An isoleucine set between a glycine and a proline marks a loop of the UPF0434 protein CBD16_10100, from Pseudomonadota. The site around it mixes hydrophobic and charged residues, some in loops and some in a helix. The binder is an antibody Fv with a heavy chain (HC) and a light chain (LC).

Target sequence: MKKDSKDSFDVSLLDIIVCPVTKEKLSYDKKNNELLSSKANLAFPIKEGIPILLLEEARKISRS

Starting design: VH: EVQLVESGGGLVQPGGSLRLSCAASGFNIYYDLMNWVRQAPGKGLEWVSWIILIVDQMYYADSVKGRFTISRDNAKNSLSLQMNSLRDEDTAVYYCARRKLPGSGRGSMVWGQGTTVTVSS VL: DIQMTQSPSSVSASVGDRVTITCRASQGIRNGLAWYQQKPGKAPKFLIYAASSLQSGVPSRFSGSGSGTDFTLTISSLQPEDFATYYCLQYSTASHTFGGGTKVEIK

Here is the predicted structure of the unmutated complex.
């Protein structure tokens, strides 16, 4: 069984990787399993513990 | 069965260039944090560079910025370190090291055995 | 850049001794610190991550403590295979930094 290790994101990476657009730190949204760039209004998916920091994979954060 | 094998070291004159390679087996380097670390003769360890290919991000120690480039060998599961404008202080054993990303954040690294670069007239 | 000041630079000790090695960071790094052991001619061996978490397969005589700026590696009862050089590594920032090393020698 490998479920826990596959789904785990290494949060220590937040100390060293940055948003590809703004070059600023990202935050971890554990509920949605995403990395958030609030300045760019982007959420980057994490797939099987791997952050996908590509613009074409990012979700735009909605504003009301 | 995870292994890292460095190559490309040798003797070079100051101002010269070398390209180091790190052949990886047992895993795909695309998904991990890959490092170069060096050690000058009789000296301590010095971190040189890391790359995370899947996020296209890399970082360099100040001592090598602008002279060294970490990259993937596009045709192979291997890491490269292009070293230009070499100086006497770049003389060292160069280690390739892997930090596994998926499912582990516990600092688990696999190290190669190193390749020796000597910068001397 | 975060500077890592490691002390002492060397220590002479006997089998059975308690050995304490310290690292001090120039600014807070929370628990983003690892300890490595290296014997001559060999690649470093990973001992401790997150300041105090022991890597699997490492003997329990090794322990780490500290957070923020001050960190300690302790060998509770030195064994013949523990004579080596020890390094700390801060990995709390993109620019990773090793301490200068501590050589543990036979007295």

Every structure and outcome here comes from computational prediction, not from an experiment. Numbering runs sequentially along each chain, and residues without an HC or LC label belong to the target. Each candidate is built on and compared with the incumbent, the best design so far.

What happens when the starting design receives HC P102N, in CDR-H3?

Prediction: Predicted affinity rises. The starting design cannot be placed reliably on the target, whereas HC N102 hydrogen-bonds to the backbone of E48 and rests against G49 and I50. Asparagine offers hydrogen-bond donors that proline lacks, which may anchor the loop. This candidate becomes the incumbent.

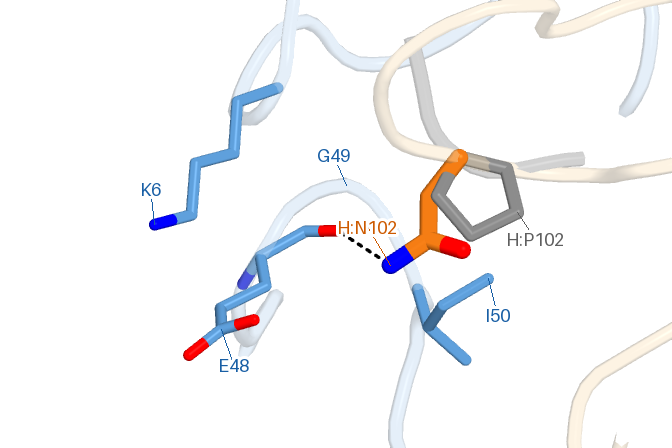
HC P102N, with the old side chain in gray, the new one in orange, and target K6, E48, G49 and I50 in blue. Dashes in these pictures mark polar contacts in a single prediction; the discussion ignores those that don't recur across predictions.

How does LC S92Y, in CDR-L3, fare?

Prediction: Predicted binding is weaker. The serine only grazes D15 and I16 on the target helix, and with tyrosine the binding arrangement becomes uncertain. The ring may be awkward to accommodate there, and serine stays.

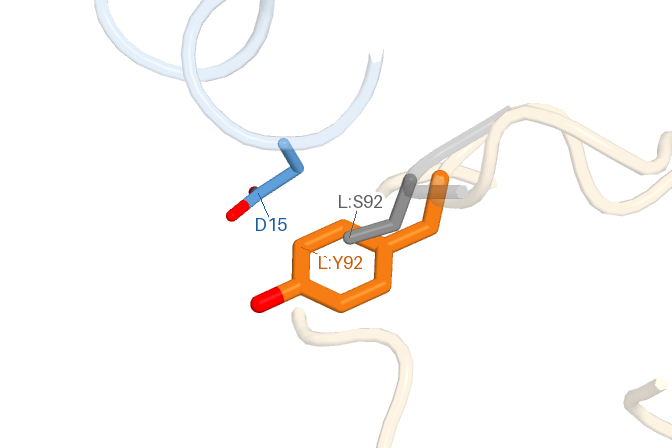
LC S92Y beside target D15.

What does HC N102M do in CDR-H3?

Prediction: It is predicted to impair binding. The complex is no longer modelled with confidence. Methionine's side chain cannot donate a hydrogen bond to the E48 backbone, which suggests that asparagine's polar amide matters. HC N102 is retained.

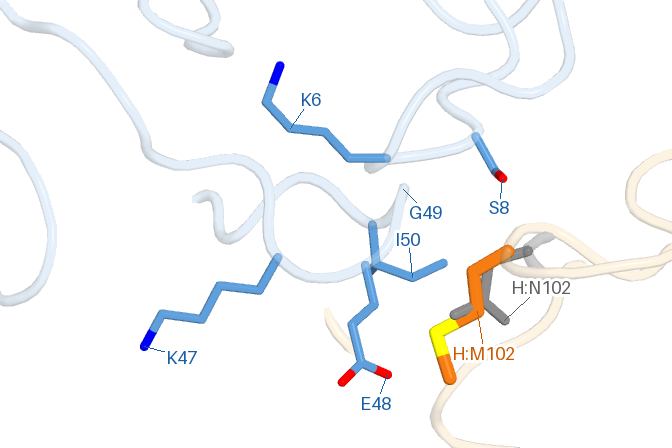
HC N102M with target K6, S8, K47, E48, G49 and I50.

What follows from putting an aromatic ring in CDR-H3 with HC S104F?

Prediction: Predicted affinity hardly moves. Serine and phenylalanine both just brush K6, so the ring apparently finds little to lie against. The incumbent stands.

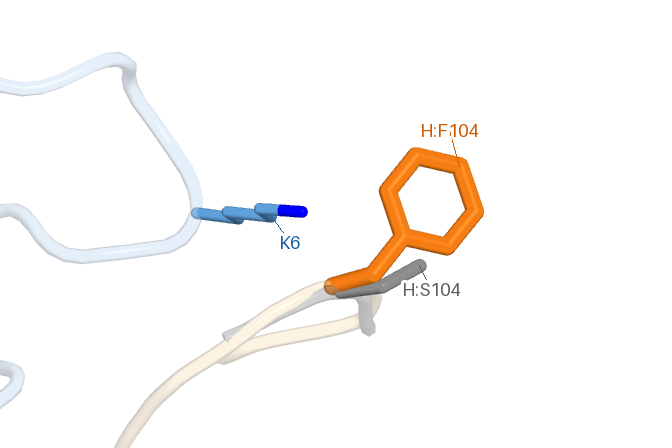
HC S104F near target K6.

How does LC T93V, in CDR-L3, compare with the incumbent?

Prediction: The replacement is predicted to be harmless, without being helpful. These similarly shaped residues both skim D15 and I16, so the hydroxyl seems to matter little. Threonine remains.

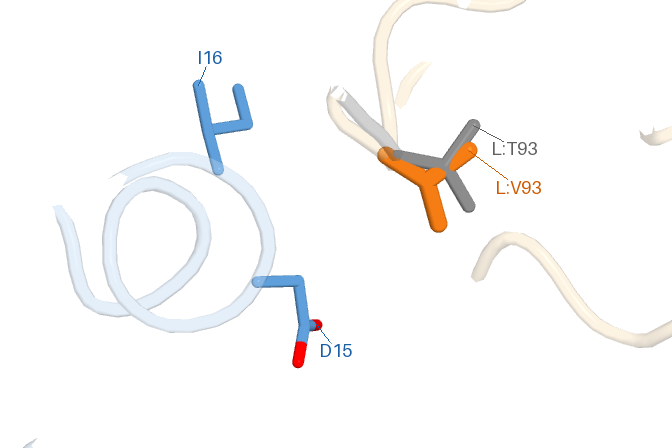
LC T93V next to target D15 and I16.

What is the effect of HC I54V, in CDR-H2?

Prediction: The predicted effect is positive. Isoleucine lies against target I50 and I52, while the shorter valine keeps only I50, and HC Q57 loses its contact with V18. These losses do not explain the gain. HC V54 is carried forward.

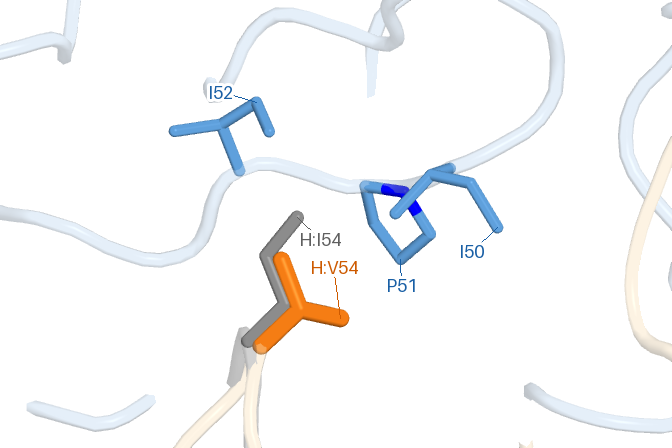
HC I54V with target I50, P51 and I52.

What happens when HC L101R brings a charge into CDR-H3?

Prediction: Predicted affinity falls sharply. Leucine nestles against L13 of the target helix, but the arginine candidate has no dependable placement. A charged group is probably costly to bury against this hydrophobic surface. Leucine stays.

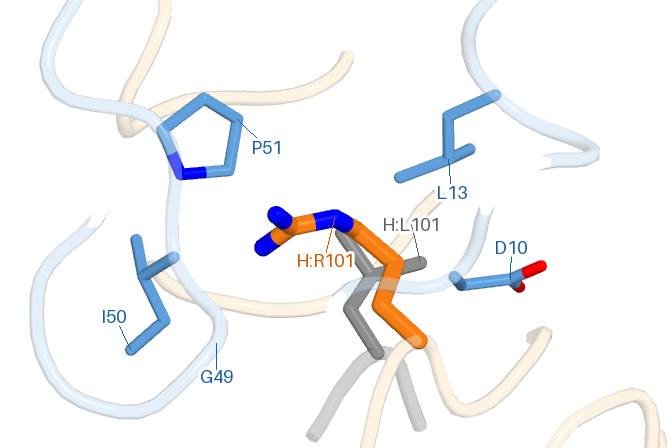
HC L101R among target D10, L13, G49, I50 and P51.

How does the design respond to HC I52N, in CDR-H2?

Prediction: Predicted binding is much weaker. HC I52 makes only glancing contact with L13, I16 and I17, yet asparagine leaves the docking uncertain. A polar amide may suit this oily patch poorly, or isoleucine may support the shape of its own loop. The replacement is dropped.

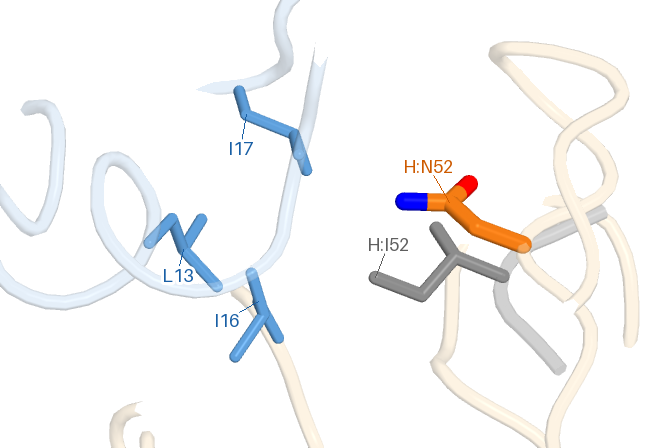
HC I52N facing target L13, I16 and I17.

What comes of pairing HC Y31F, in CDR-H1, with HC I52L?

Prediction: The pair is predicted to be very harmful. HC F31 presses on I50, which tyrosine only grazes, and HC L52 brushes L13 and I17 but no longer I16. Elsewhere, HC L33 gains contact with I16 and HC G103 a backbone hydrogen bond with K6, while HC R106 loses its packing against D10. These mixed changes do not account for so large a fall. Neither replacement is kept.

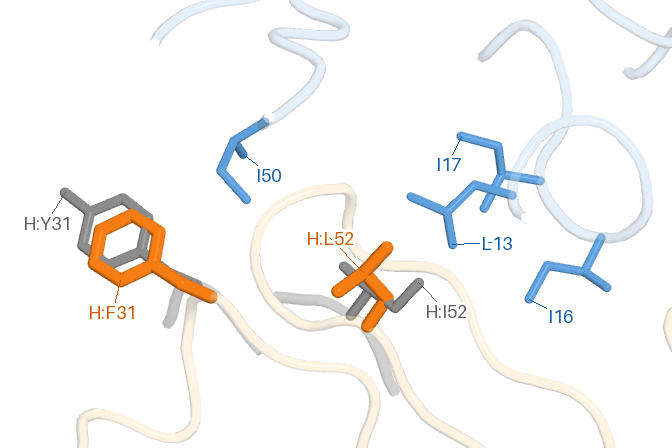
HC I52L and HC Y31F with target L13, I16, I17 and I50.

What does HC I52L do alone?

Prediction: The predicted effect is negative. Leucine again loses touch with I16 as HC L33 meets it, and HC N102 slips off G49. Since leucine is also hydrophobic, isoleucine's shape probably matters. The pair's larger fall suggests that HC Y31F adds harm, at least alongside leucine. The incumbent holds.

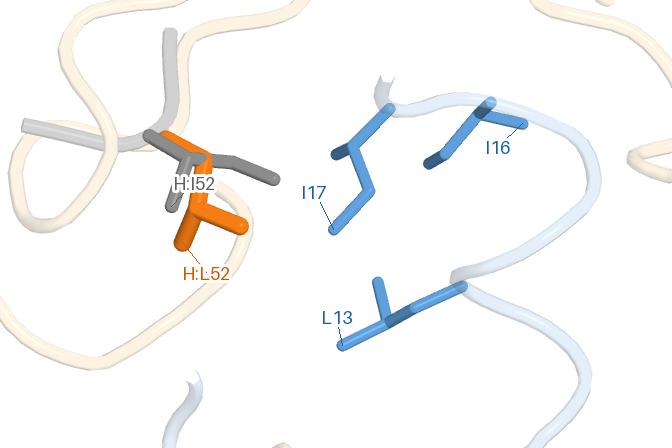
HC I52L beside target L13, I16 and I17.

How do HC V55A, in CDR-H2, and LC G32V, in CDR-L1, perform together?

Prediction: They are predicted to improve binding. HC A55 keeps valine's contact with L53 but gives up P51, and LC V32 reaches S12, where glycine has no lasting contact. HC V54 shifts from I50 to target I52 and forms a backbone hydrogen bond with L53, while HC Q57 regains V18. A smaller side chain may let the backbones approach, but neither replacement can be credited alone. Both join the incumbent.

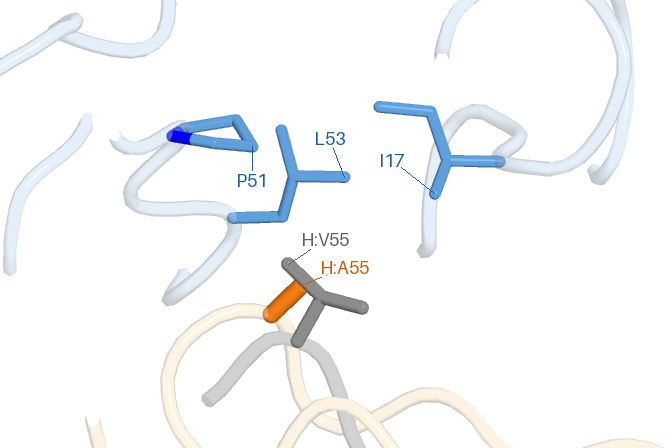
HC V55A with target I17, P51 and L53.

What does a proline in CDR-H3, HC S104P, bring?

Prediction: The predicted effect is neutral. Serine's faint contact with K6 disappears and proline finds no steady partner, suggesting that this contact is worth little. Serine stays.

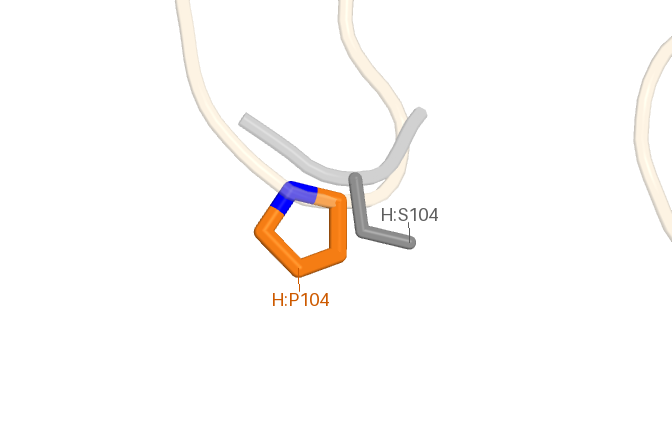
HC S104P, with no target residue close enough to draw.

What results from combining HC V54W, HC N102R, LC S53Y and LC S92K?

Prediction: Predicted affinity falls. HC W54 spreads over L13, I17, I50, P51 and L53, but lacks valine's contact with target I52 and its backbone bond to L53. HC R102 stays on I50 and trades the bond to the E48 backbone for a salt bridge with its side chain. LC K92 turns a light touch on D15 into a salt bridge, while LC Y53, in CDR-L2, stays clear of the target, as serine does. The lost hydrogen bonds may outweigh the new contacts, though no replacement is isolated. None is kept.

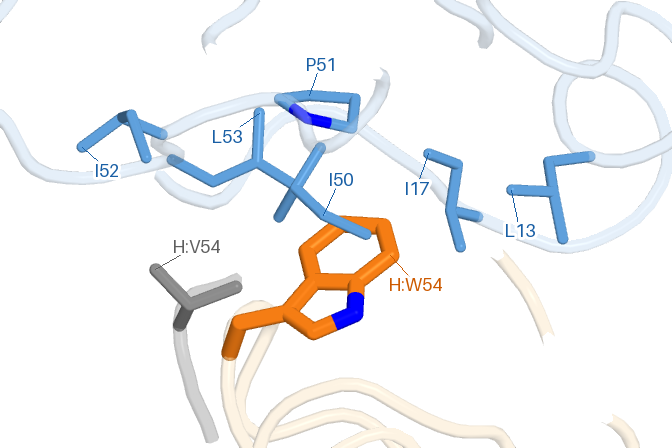
HC V54W amid target L13, I17, I50, P51, I52 and L53.

How does HC S104P fare together with LC S92Y?

Prediction: The combination is predicted to impair binding. Proline, like serine, skims K6, and tyrosine settles against D15 more fully than serine. However, the hydrogen bond from HC V54 to L53 is lost, as is one from HC R106 to S8. The earlier single replacements make tyrosine the likelier cause. The incumbent is unchanged.

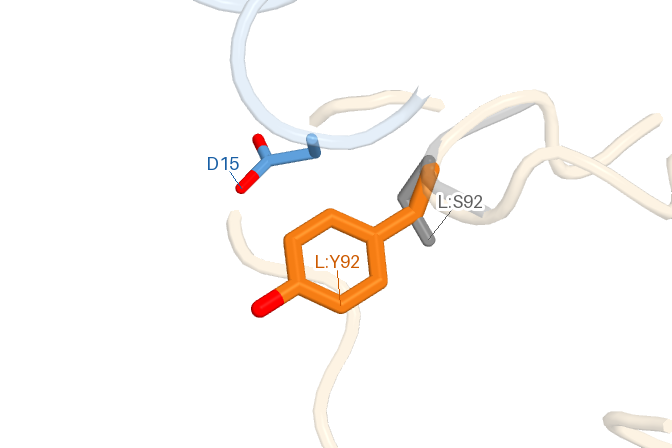
LC S92Y alongside target D15.

What happens with HC I52V plus LC S53R?

Prediction: Predicted binding is weaker. LC R53 forms a salt bridge with D4 where serine has no partner, but HC V52 loses isoleucine's light contact with I17. HC V54 also loses its contact with target I52 and its backbone bond to L53. Loosening CDR-H2 may cost more than the salt bridge returns, though the two replacements are not separated. Both are dropped.

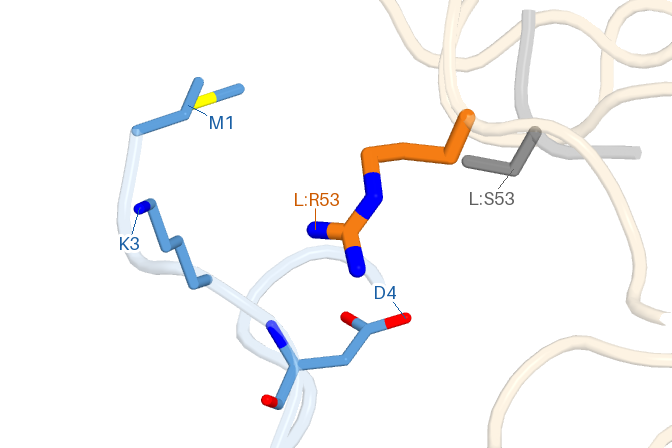
LC S53R near target M1, K3 and D4.

What is the joint effect of HC D32A, in CDR-H1, and HC G103V, HC S104P and HC R106G, in CDR-H3?

Prediction: Predicted affinity rises. Arginine's hydrogen bonds to S8 and packing against D10 give way to hydrogen bonds from the backbones of HC G105 and HC G106 to D10. HC V103 loses glycine's backbone bond with K6 and only grazes K6, S8 and D10. HC P104 rests on S8 instead of brushing K6, and HC N102 gains a backbone bond with S8. HC position 32 has no steady target contact either way. CDR-H3 seems to refit around the target loop, an effect that belongs to the group, and all four are kept.

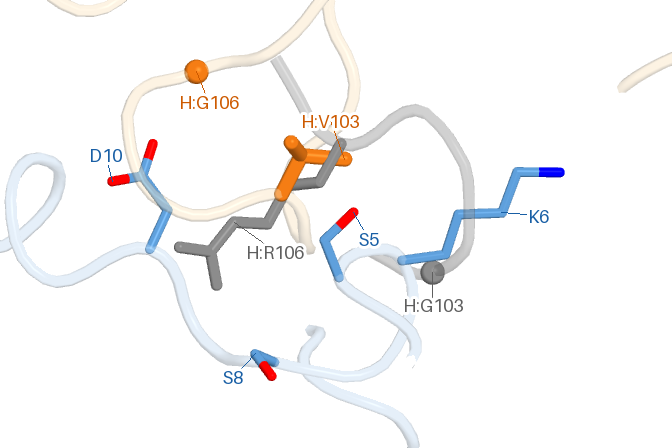
HC R106G and HC G103V with target S5, K6, S8 and D10, the old binder overlaid on the new pose.

What does exchanging one basic residue for another, HC K100R, do in CDR-H3?

Prediction: Predicted binding is about the same. Lysine has no consistent target contact and arginine merely brushes K6, so the position appears peripheral. Lysine remains.

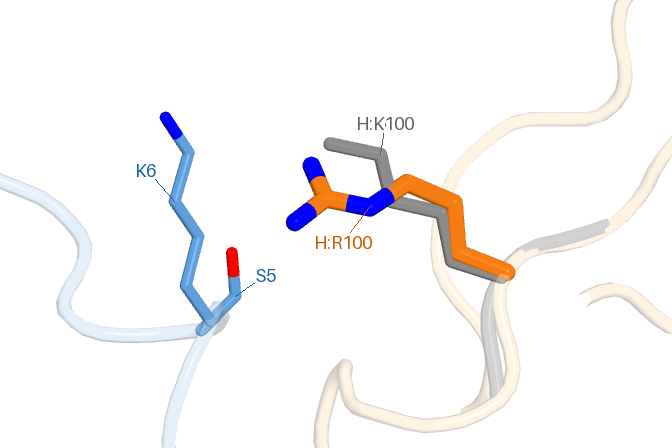
HC K100R near target S5 and K6.

The best design overall carries HC D32A, HC I54V, HC V55A, HC P102N, HC G103V, HC S104P, HC R106G and LC G32V. Its predicted binding is far stronger than that of the starting design, and its interface is modelled with confidence.

Final design: VH: EVQLVESGGGLVQPGGSLRLSCAASGFNIYYALMNWVRQAPGKGLEWVSWIILVADQMYYADSVKGRFTISRDNAKNSLSLQMNSLRDEDTAVYYCARRKLNVPGGGSMVWGQGTTVTVSS VL: DIQMTQSPSSVSASVGDRVTITCRASQGIRNVLAWYQQKPGKAPKFLIYAASSLQSGVPSRFSGSGSGTDFTLTISSLQPEDFATYYCLQYSTASHTFGGGTKVEIK

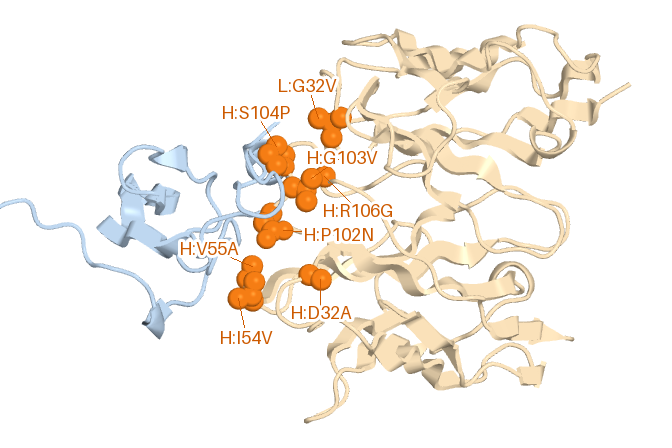
The whole final complex, with the target in pale blue, the binder in pale orange, and side chains that differ from the start as orange spheres.

Against this target, the predictions favor hydrophobic cover for the helix and the I50 loop: HC L101 on L13 and I50, the ring of HC Y31 on I50, and that of HC W50 on I16. Compact side chains complete the fit, with HC V54 on target I52, HC A55 on L53 and LC V32 on S12. Isoleucine is preferred at HC position 52, despite its light contacts.

They also favor hydrogen bonds involving backbone. The amides of HC N102 and HC Q57 reach the backbones of E48 and V18, respectively. HC V54 pairs backbone to backbone with L53, as HC N102 does with S8, and HC G105 and HC G106 offer their backbones to D10. Arginines meet the target's acids, HC R99 at D10 and LC R30 at D15.

The predictions disfavor arginine at HC position 101, asparagine or leucine at HC position 52, proline or methionine at HC position 102, and tyrosine at LC position 92. Added bulk and new salt bridges are not predicted to pay off in candidates that lose the backbone bond to L53.